A binder for this site on a DUF6869 domain-containing protein from Actinomycetes has to deal with several kinds of chemistry at once. The target presents helices bearing aromatic and acidic side chains, loops with exposed backbone, and a tail crowded with lysine and arginine. Nonpolar surface needs covering, while any polar group that gives up its water needs a new partner.

Target sequence: MDEVDDEWSEASVDQSGVCTWSRCDGPVLWGSMAEVASQYWNDSDYRRAKGVYGPAQEFVASLTRSGSPAAIDAIQALVDAAITDAELEFVGAGPLEDLVSHSGHASKFVDDVERRARQQPRFRQAVASMWLGAKVPEHVRARLAAFGAAPLGPESKPKRRK

Starting design, a 93-residue helical minibinder: GTLEESIDKLADKFQELFDDGELLLESSINELEELLEETVEHLDDVMAFKNRRYFNYNAADAKAEGDPDKADEIFADAMTTIIQQLKKELAKQ

The two are predicted to dock like this:
Amino acid sequence: MDEVDDEWSEASVDQSGVCTWSRCDGPVLWGSMAEVASQYWNDSDYRRAKGVYGPAQEFVASLTRSGSPAAIDAIQALVDAAITDAELEFVGAGPLEDLVSHSGHASKFVDDVERRARQQPRFRQAVASMWLGAKVPEHVRARLAAFGAAPLGPESKPKRRK
Amino acid sequence: GTLEESIDKLADKFQELFDDGELLLESSINELEELLEETVEHLDDVMAFKNRRYFNYNAADAKAEGDPDKADEIFADAMTTIIQQLKKELAKQ
Repeated sequence: MDEVDDEWSEASVDQSGVCTWSRCDGPVLWGSMAEVASQYWNDSDYRRAKGVYGPAQEFVASLTRSGSPAAIDAIQALVDAAITDAELEFVGAGPLEDLVSHSGHASKFVDDVERRARQQPRFRQAVASMWLGAKVPEHVRARLAAFGAAPLGPESKPKRRK
Repeated sequence: GTLEESIDKLADKFQELFDDGELLLESSINELEELLEETVEHLDDVMAFKNRRYFNYNAADAKAEGDPDKADEIFADAMTTIIQQLKKELAKQ
């Protein structure tokens, strides 16, 4: 059985703000979250005719999946570097929704998300683009829905017809 | 009406696979994914992205679930939700 060395597939941010995406084929480094965000957008479908899923995308996805405290800082950097309404909505529908809804970290981050949404209209715009799935605790769903996030779920359970 | 037709095809195939107890087969998920791709081509980029990610996340979540009844429920609930959201998008057109 082949084993993957998990130490080579890890996202980290040090105390100086240096961001490292450790991959089995070598690390990628950025001097700051702002540099991550710049590469993230430059590689995206919003800034290129054909976007790529590059190392900045991988780094942000790793932070959101693990629920790293750095995940919200990465999302903030993406908001700060966004240019259009569509880009802000994408931050909400992509990495922010991944952090809060799909990866199950809502309770850990809800206070921070609310604080930023109250203080920053652009961050609020991203929050309003989120779908809140079944993993989001009900009381968190209500809090984020107040900023425009959409609680998502079936209106009734599906029924077998046969 | 191609968005409406695509939604109907997706909903019918989901119901068929769900009725037959075949929802979580790899071939079934692939077929639903192809029908979803045809459907989201009628939507703006952000809504297409949202539906793709919701599908993929819940399919993966269902595959990781060790209880087969709960796994079936996870993905059936997800497909029902996707179809409801697509109908909401249709109503905006």

All structures and binding effects here are computed, and none is measured. Each variant is compared with the parent sequence, the best design up to that point, and its mutations carry forward only if it becomes the new parent.

## Positions 15 and 50

The first variant changes Q to I at position 15 and K to Y at position 50, and predicted affinity is much lower. In the parent, binder Q15 hydrogen-bonds to the backbone of target K159, while binder K50 lies against target A93 and W131 and hydrogen-bonds to S129. Isoleucine has no polar side-chain group, and tyrosine has a very different shape from lysine. No reliable bound structure emerges, and either mutation could be responsible.

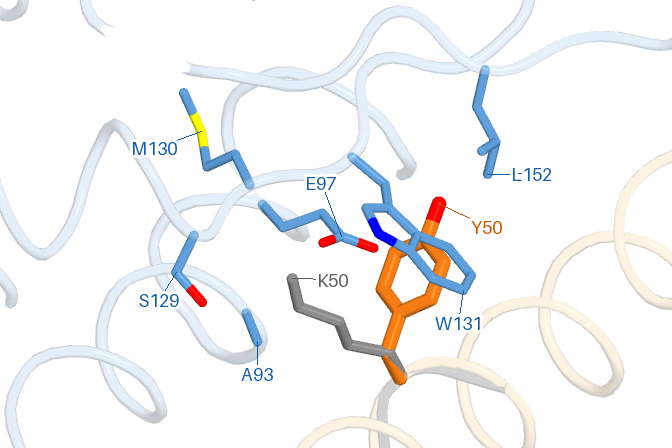
K to Y at position 50, overlaid on the parent pose near target A93, S129 and W131, with the old side chain gray, the new one orange and target residues blue. Here and below, any dashes link polar atoms that lie close in one sampled model; the discussion ignores those that don't recur across predictions.

## Position 19

With D to L at position 19, the binder is predicted to bind far more weakly. The aspartate, on helix 1, forms a salt bridge with target R161 and a hydrogen bond to its backbone. Leucine's side chain can do neither, which may be why the variant finds no convincing placement on the target.

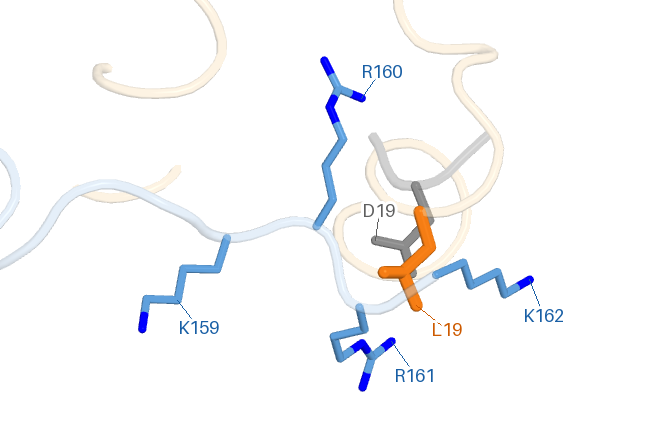
D to L at position 19, overlaid on the parent pose beside target R161 and K162.

## Position 80

Changing T to A at position 80 is expected to hurt badly. This helix 4 threonine rests against target P154, and alanine offers less surface to the proline ring. The binding mode becomes uncertain, a larger effect than that modest contact readily explains.

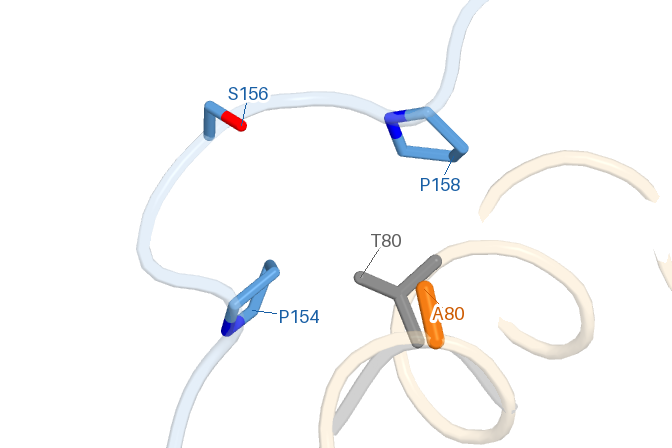
T to A at position 80, overlaid on the parent pose near target P154.

## Position 50

K to L at position 50 makes the modelled interaction much weaker. Lysine here, on helix 3, does two jobs: its carbon chain lies against target A93 and W131, and it hydrogen-bonds to both the side chain and backbone of S129. Leucine keeps only the greasy character and yields no dependable complex, suggesting that lysine's reach and polar tip matter.

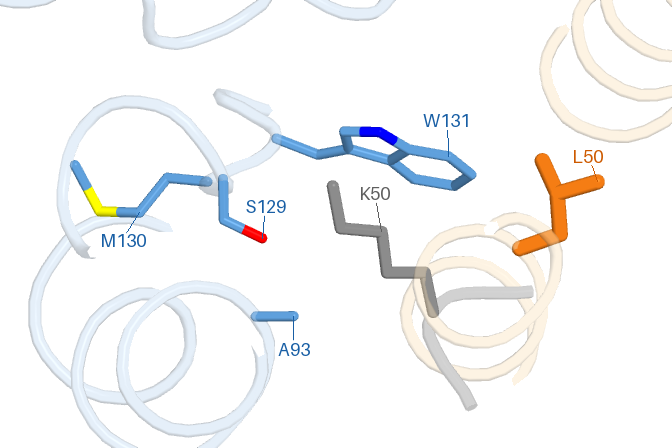
K to L at position 50, overlaid on the parent pose among target A93, S129 and W131.

## Position 80 again

For T to I at position 80, predicted affinity is far lower. Isoleucine keeps threonine's branching and might seem a natural partner for target P154, yet the docking is unresolved. Since a smaller and a larger nonpolar residue both fare poorly, threonine's size or hydroxyl may be important, though the contacts do not settle it.

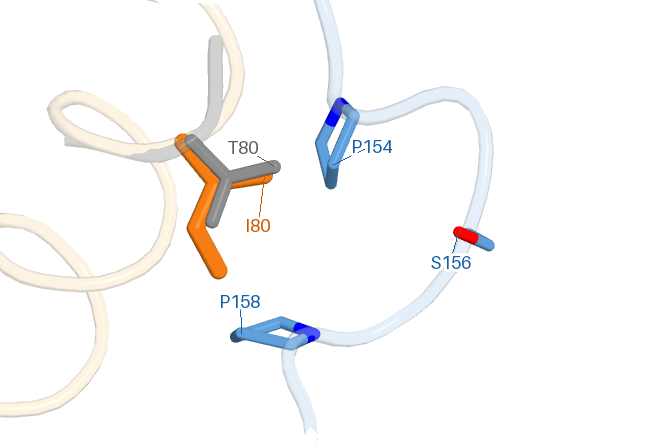
T to I at position 80, overlaid on the parent pose near target P154 and P158.

## Position 15

Replacing Q with D at position 15 is expected to hurt. An acid looks suited to the basic tail, but aspartate keeps neither glutamine's hydrogen bond to the target K159 backbone nor its contact with R161. It is shorter and lacks an amide donor, which probably outweighs its charge. Nearby, binder D19 loses its hydrogen bond to the R161 backbone, and binder D20 its salt bridge with K162.

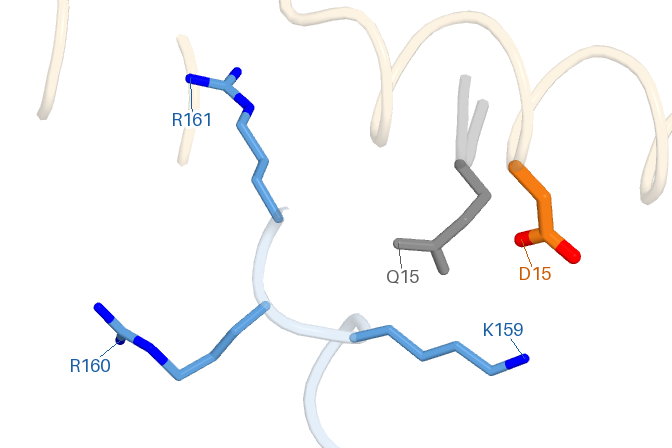
Q to D at position 15, with target K159, R160 and R161.

## Position 84

With Q to R at position 84, the modelled interaction gets stronger. The glutamine, on helix 4, touches target P154 and hydrogen-bonds to the backbone of E155. Arginine instead bonds to the G153 backbone and forms a salt bridge with E155, a plausible source of the gain. Binder R53 also picks up contacts with target A93 and G94, although binder Q85 leaves W131. This variant becomes the parent sequence.

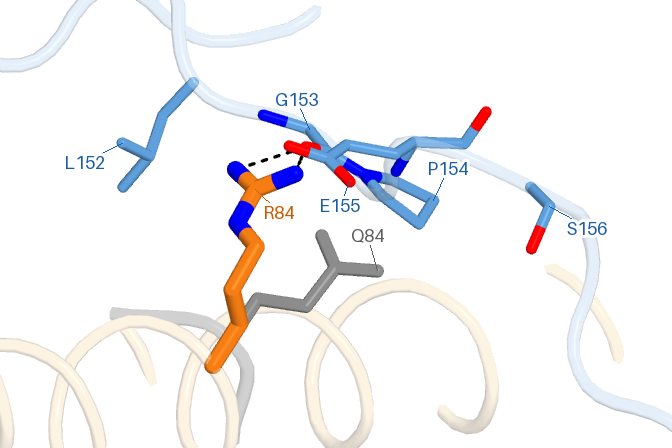
Q to R at position 84, with target G153, P154 and E155.

## Position 45

D to E at position 45 gives higher predicted affinity. The aspartate, on helix 3, has no lasting contact with the target. Glutamate forms a salt bridge with target R47 and lies against F90, so one extra methylene seems to bring the same charge within reach. Binder F49 gains contact with target R47 and R48, and binder E33 pairs with the target's K50. E45 joins R84 in the parent.

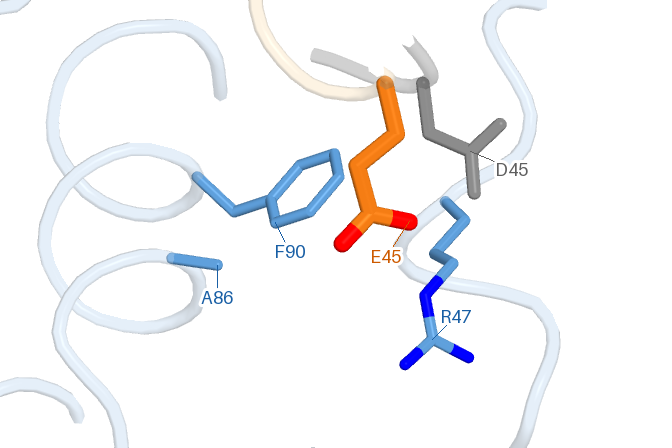
D to E at position 45, with target R47, A86 and F90.

## Position 33

A variant with E to K at position 33 is predicted to bind more weakly. The charge reversal on helix 2 removes the salt bridge with the target's K50 and likely introduces repulsion. The new lysine finds no regular partner, and binder F49 and R52 both lose touch with target A49 in the same loop.

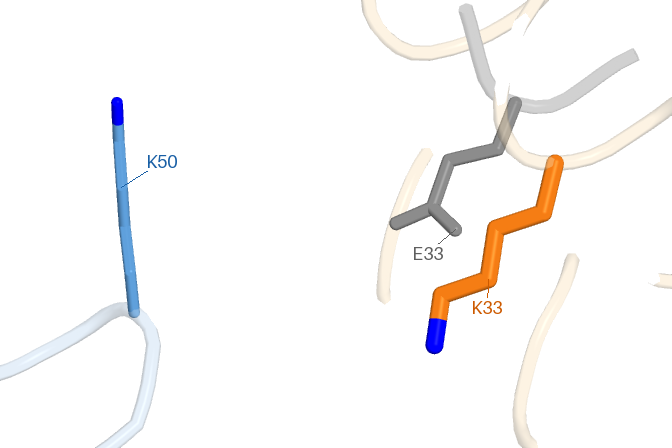
E to K at position 33, with the target's K50.

## Positions 50 and 61

Combining K to L at position 50 with D to Y at position 61 makes predicted affinity much lower. The binder gives up the lysine that bonds to target S129 and the aspartate that pairs with target K135, and no trustworthy complex results. Leucine alone was already very damaging in an earlier parent, so this says little about Y61 beyond its failure to compensate.

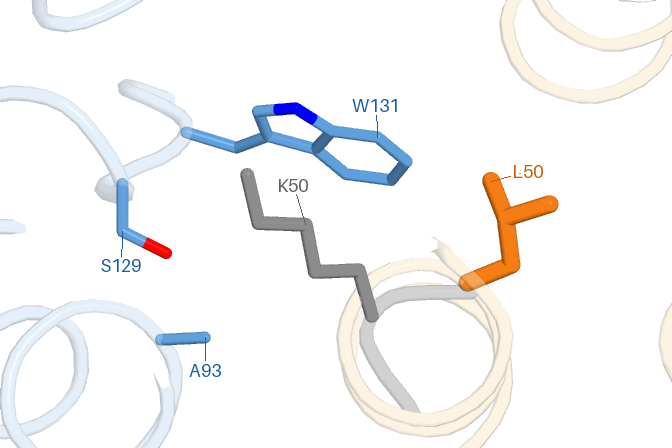
K to L at position 50, overlaid on the parent pose beside target A93, S129 and W131.

## Position 53

The modelled interaction gets far weaker with R to E at position 53. The helix 3 arginine touches target A49 and forms a salt bridge with D98. Glutamate would bring one acid up to another, and that repulsion may explain why the binder no longer has a well-defined position.

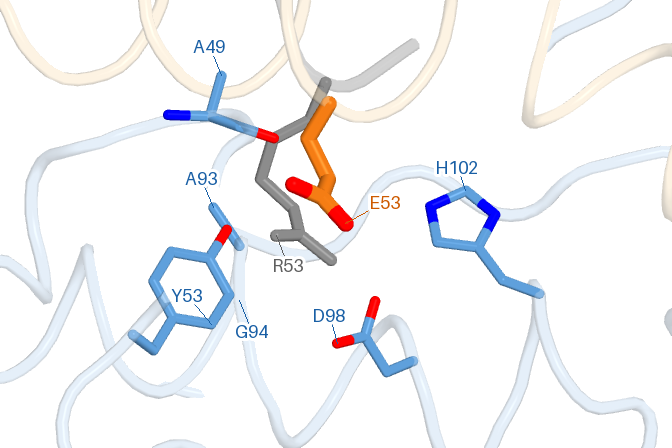
R to E at position 53, overlaid on the parent pose near target A49, G94 and D98.

## Position 49

Swapping F for I at position 49 is expected to hurt severely. The phenylalanine on helix 3 nestles between the target's R47 to A49 stretch and F90, A93 and G94. Isoleucine touches only Y46 and F90, and binder R53 slips away from A49. Both residues are hydrophobic, so the broad, flat ring is probably what fits this space.

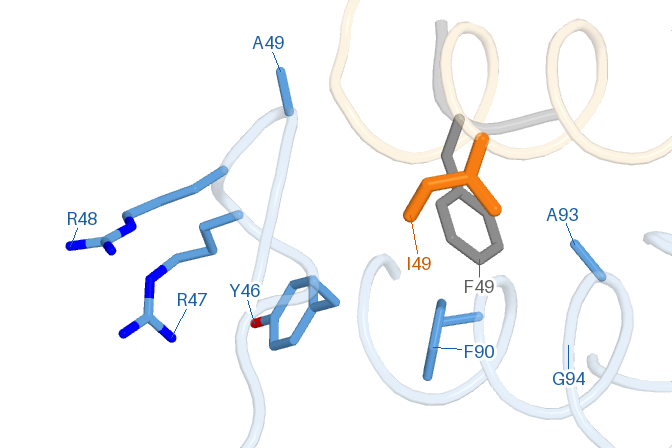
F to I at position 49, with target Y46, R47, F90, A93 and G94.

## Positions 51 and 84

This variant pairs N to F at position 51 with R to Q at position 84, and it is predicted to bind more tightly. Like the asparagine before it, binder F51 contacts target W131, but it offers an aromatic face to the indole. R84, which in this parent merely rests against target E155, gives way to a glutamine that touches P154 and hydrogen-bonds to the G153 and E155 backbone. Either change could contribute, and neither is tested alone in this background. Both enter the parent.

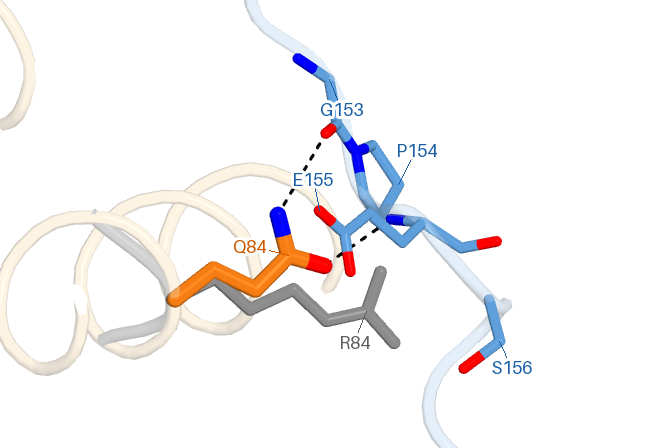
R to Q at position 84, with target G153, P154 and E155.

## Position 18

F to Y at position 18 leaves predicted affinity about the same. Both helix 1 rings lie along target P158, K159 and R160, and the binder's backbone keeps its hydrogen bond to R160. The added hydroxyl finds no new partner on the target, and the parent retains F18.

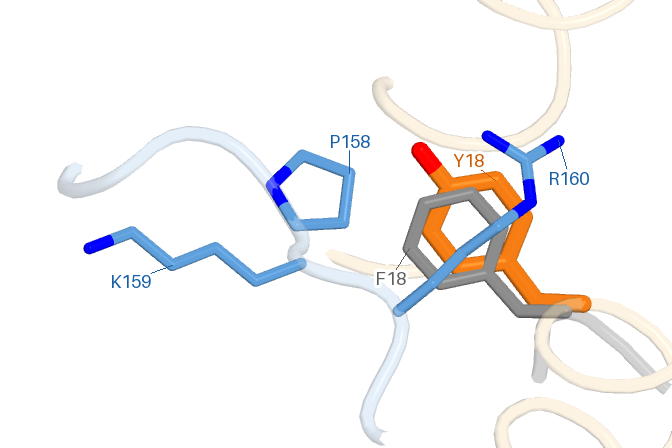
F to Y at position 18, with target P158, K159 and R160.

## Position 20

With D to M at position 20, the modelled interaction is essentially unchanged. D20 pairs with target K162 in the starting design, but in this parent it has no persistent target contact, and neither does methionine. There appears to be little to lose or gain here, and D20 stays.

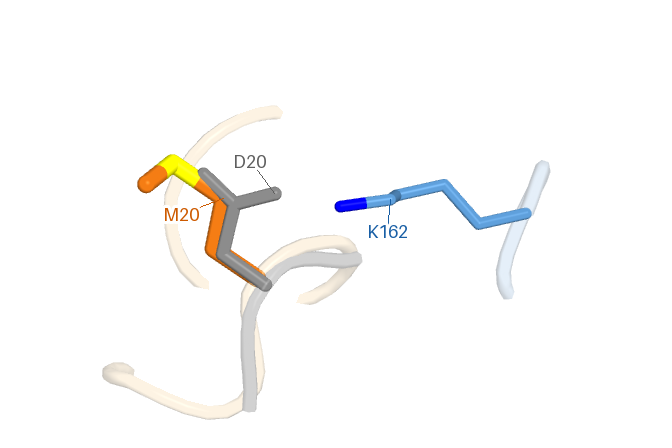
D to M at position 20, with target K162.

## Position 73

Changing E to D at position 73 is expected to make little difference. The shorter acid on helix 4 loses the salt bridge with target K157, apparently at little cost. Binder D77 also pairs with that lysine in the parent, which may make this bridge dispensable. The parent keeps E73.

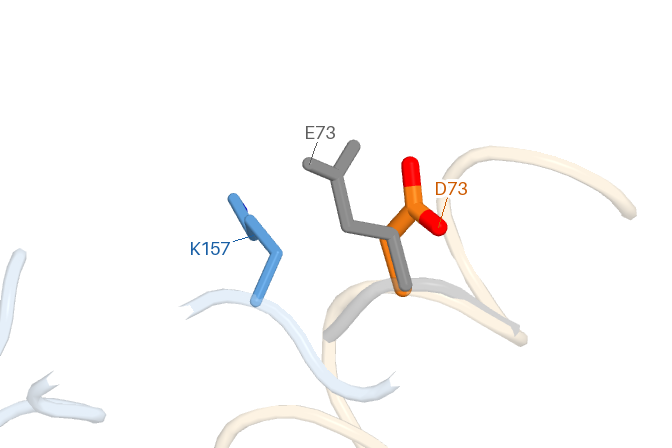
E to D at position 73, with target K157.

## Position 45 again

Predicted affinity is lower for E to Q at position 45. Glutamine only grazes target Y46 and R47, losing the salt bridge and the contact with F90. Aspartate has the charge without the length, and glutamine the length without the charge, so this position seems to need both. E45 stays.

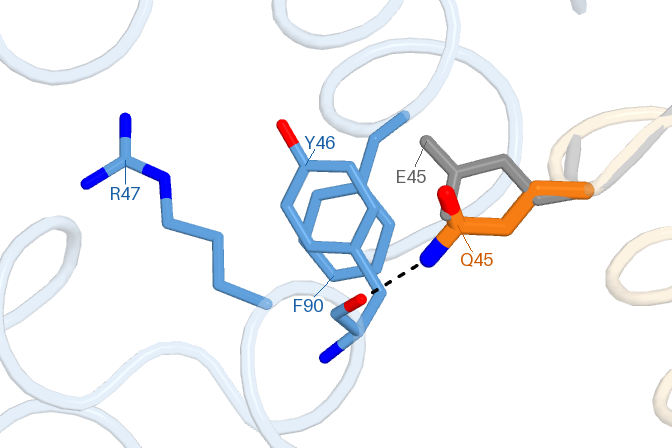
E to Q at position 45, with target Y46, R47 and F90.

## What the target wants

The best design differs from the start by D to E at position 45 and N to F at position 51, with position 84 back at glutamine. It is predicted to bind much more tightly than the start, through a confidently modelled interface.

Its sequence: GTLEESIDKLADKFQELFDDGELLLESSINELEELLEETVEHLDEVMAFKFRRYFNYNAADAKAEGDPDKADEIFADAMTTIIQQLKKELAKQ

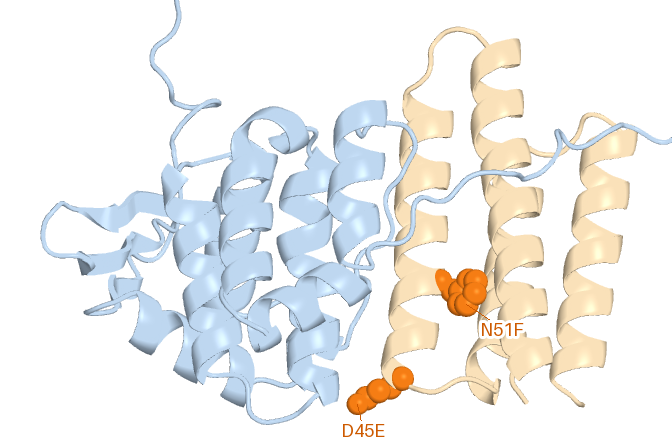
The final complex, with the target pale blue, the binder pale orange and side chains that differ from the start as orange spheres.

The predictions favor a binder anchored by helix 3, with an aromatic ring at 49 beside target F90, a lysine at 50 reaching S129, and a positive charge at 53 facing D98. Binder M47, F51 and Y54 gather around target W131, though the case for F51 rests on a double mutation. Glutamates at 33 and 45 meet the target's K50 and R47.

Along the target's tail, the predictions favor glutamine at binder position 15, either phenylalanine or tyrosine at 18, aspartate at 19 and threonine at 80. Position 84 suits a long hydrogen-bond donor, with glutamine and arginine each appearing in an improved variant. Positions 20 and 73 tolerate the substitutions tried.

They argue against reversing charges at 33 or 53, shortening or neutralizing E45, losing the ring at 49, and putting nonpolar side chains at 19, 50 or 80. Across this site, a matching charge or a greasy surface is expected to help most when the side chain also has the length and shape to meet its partner.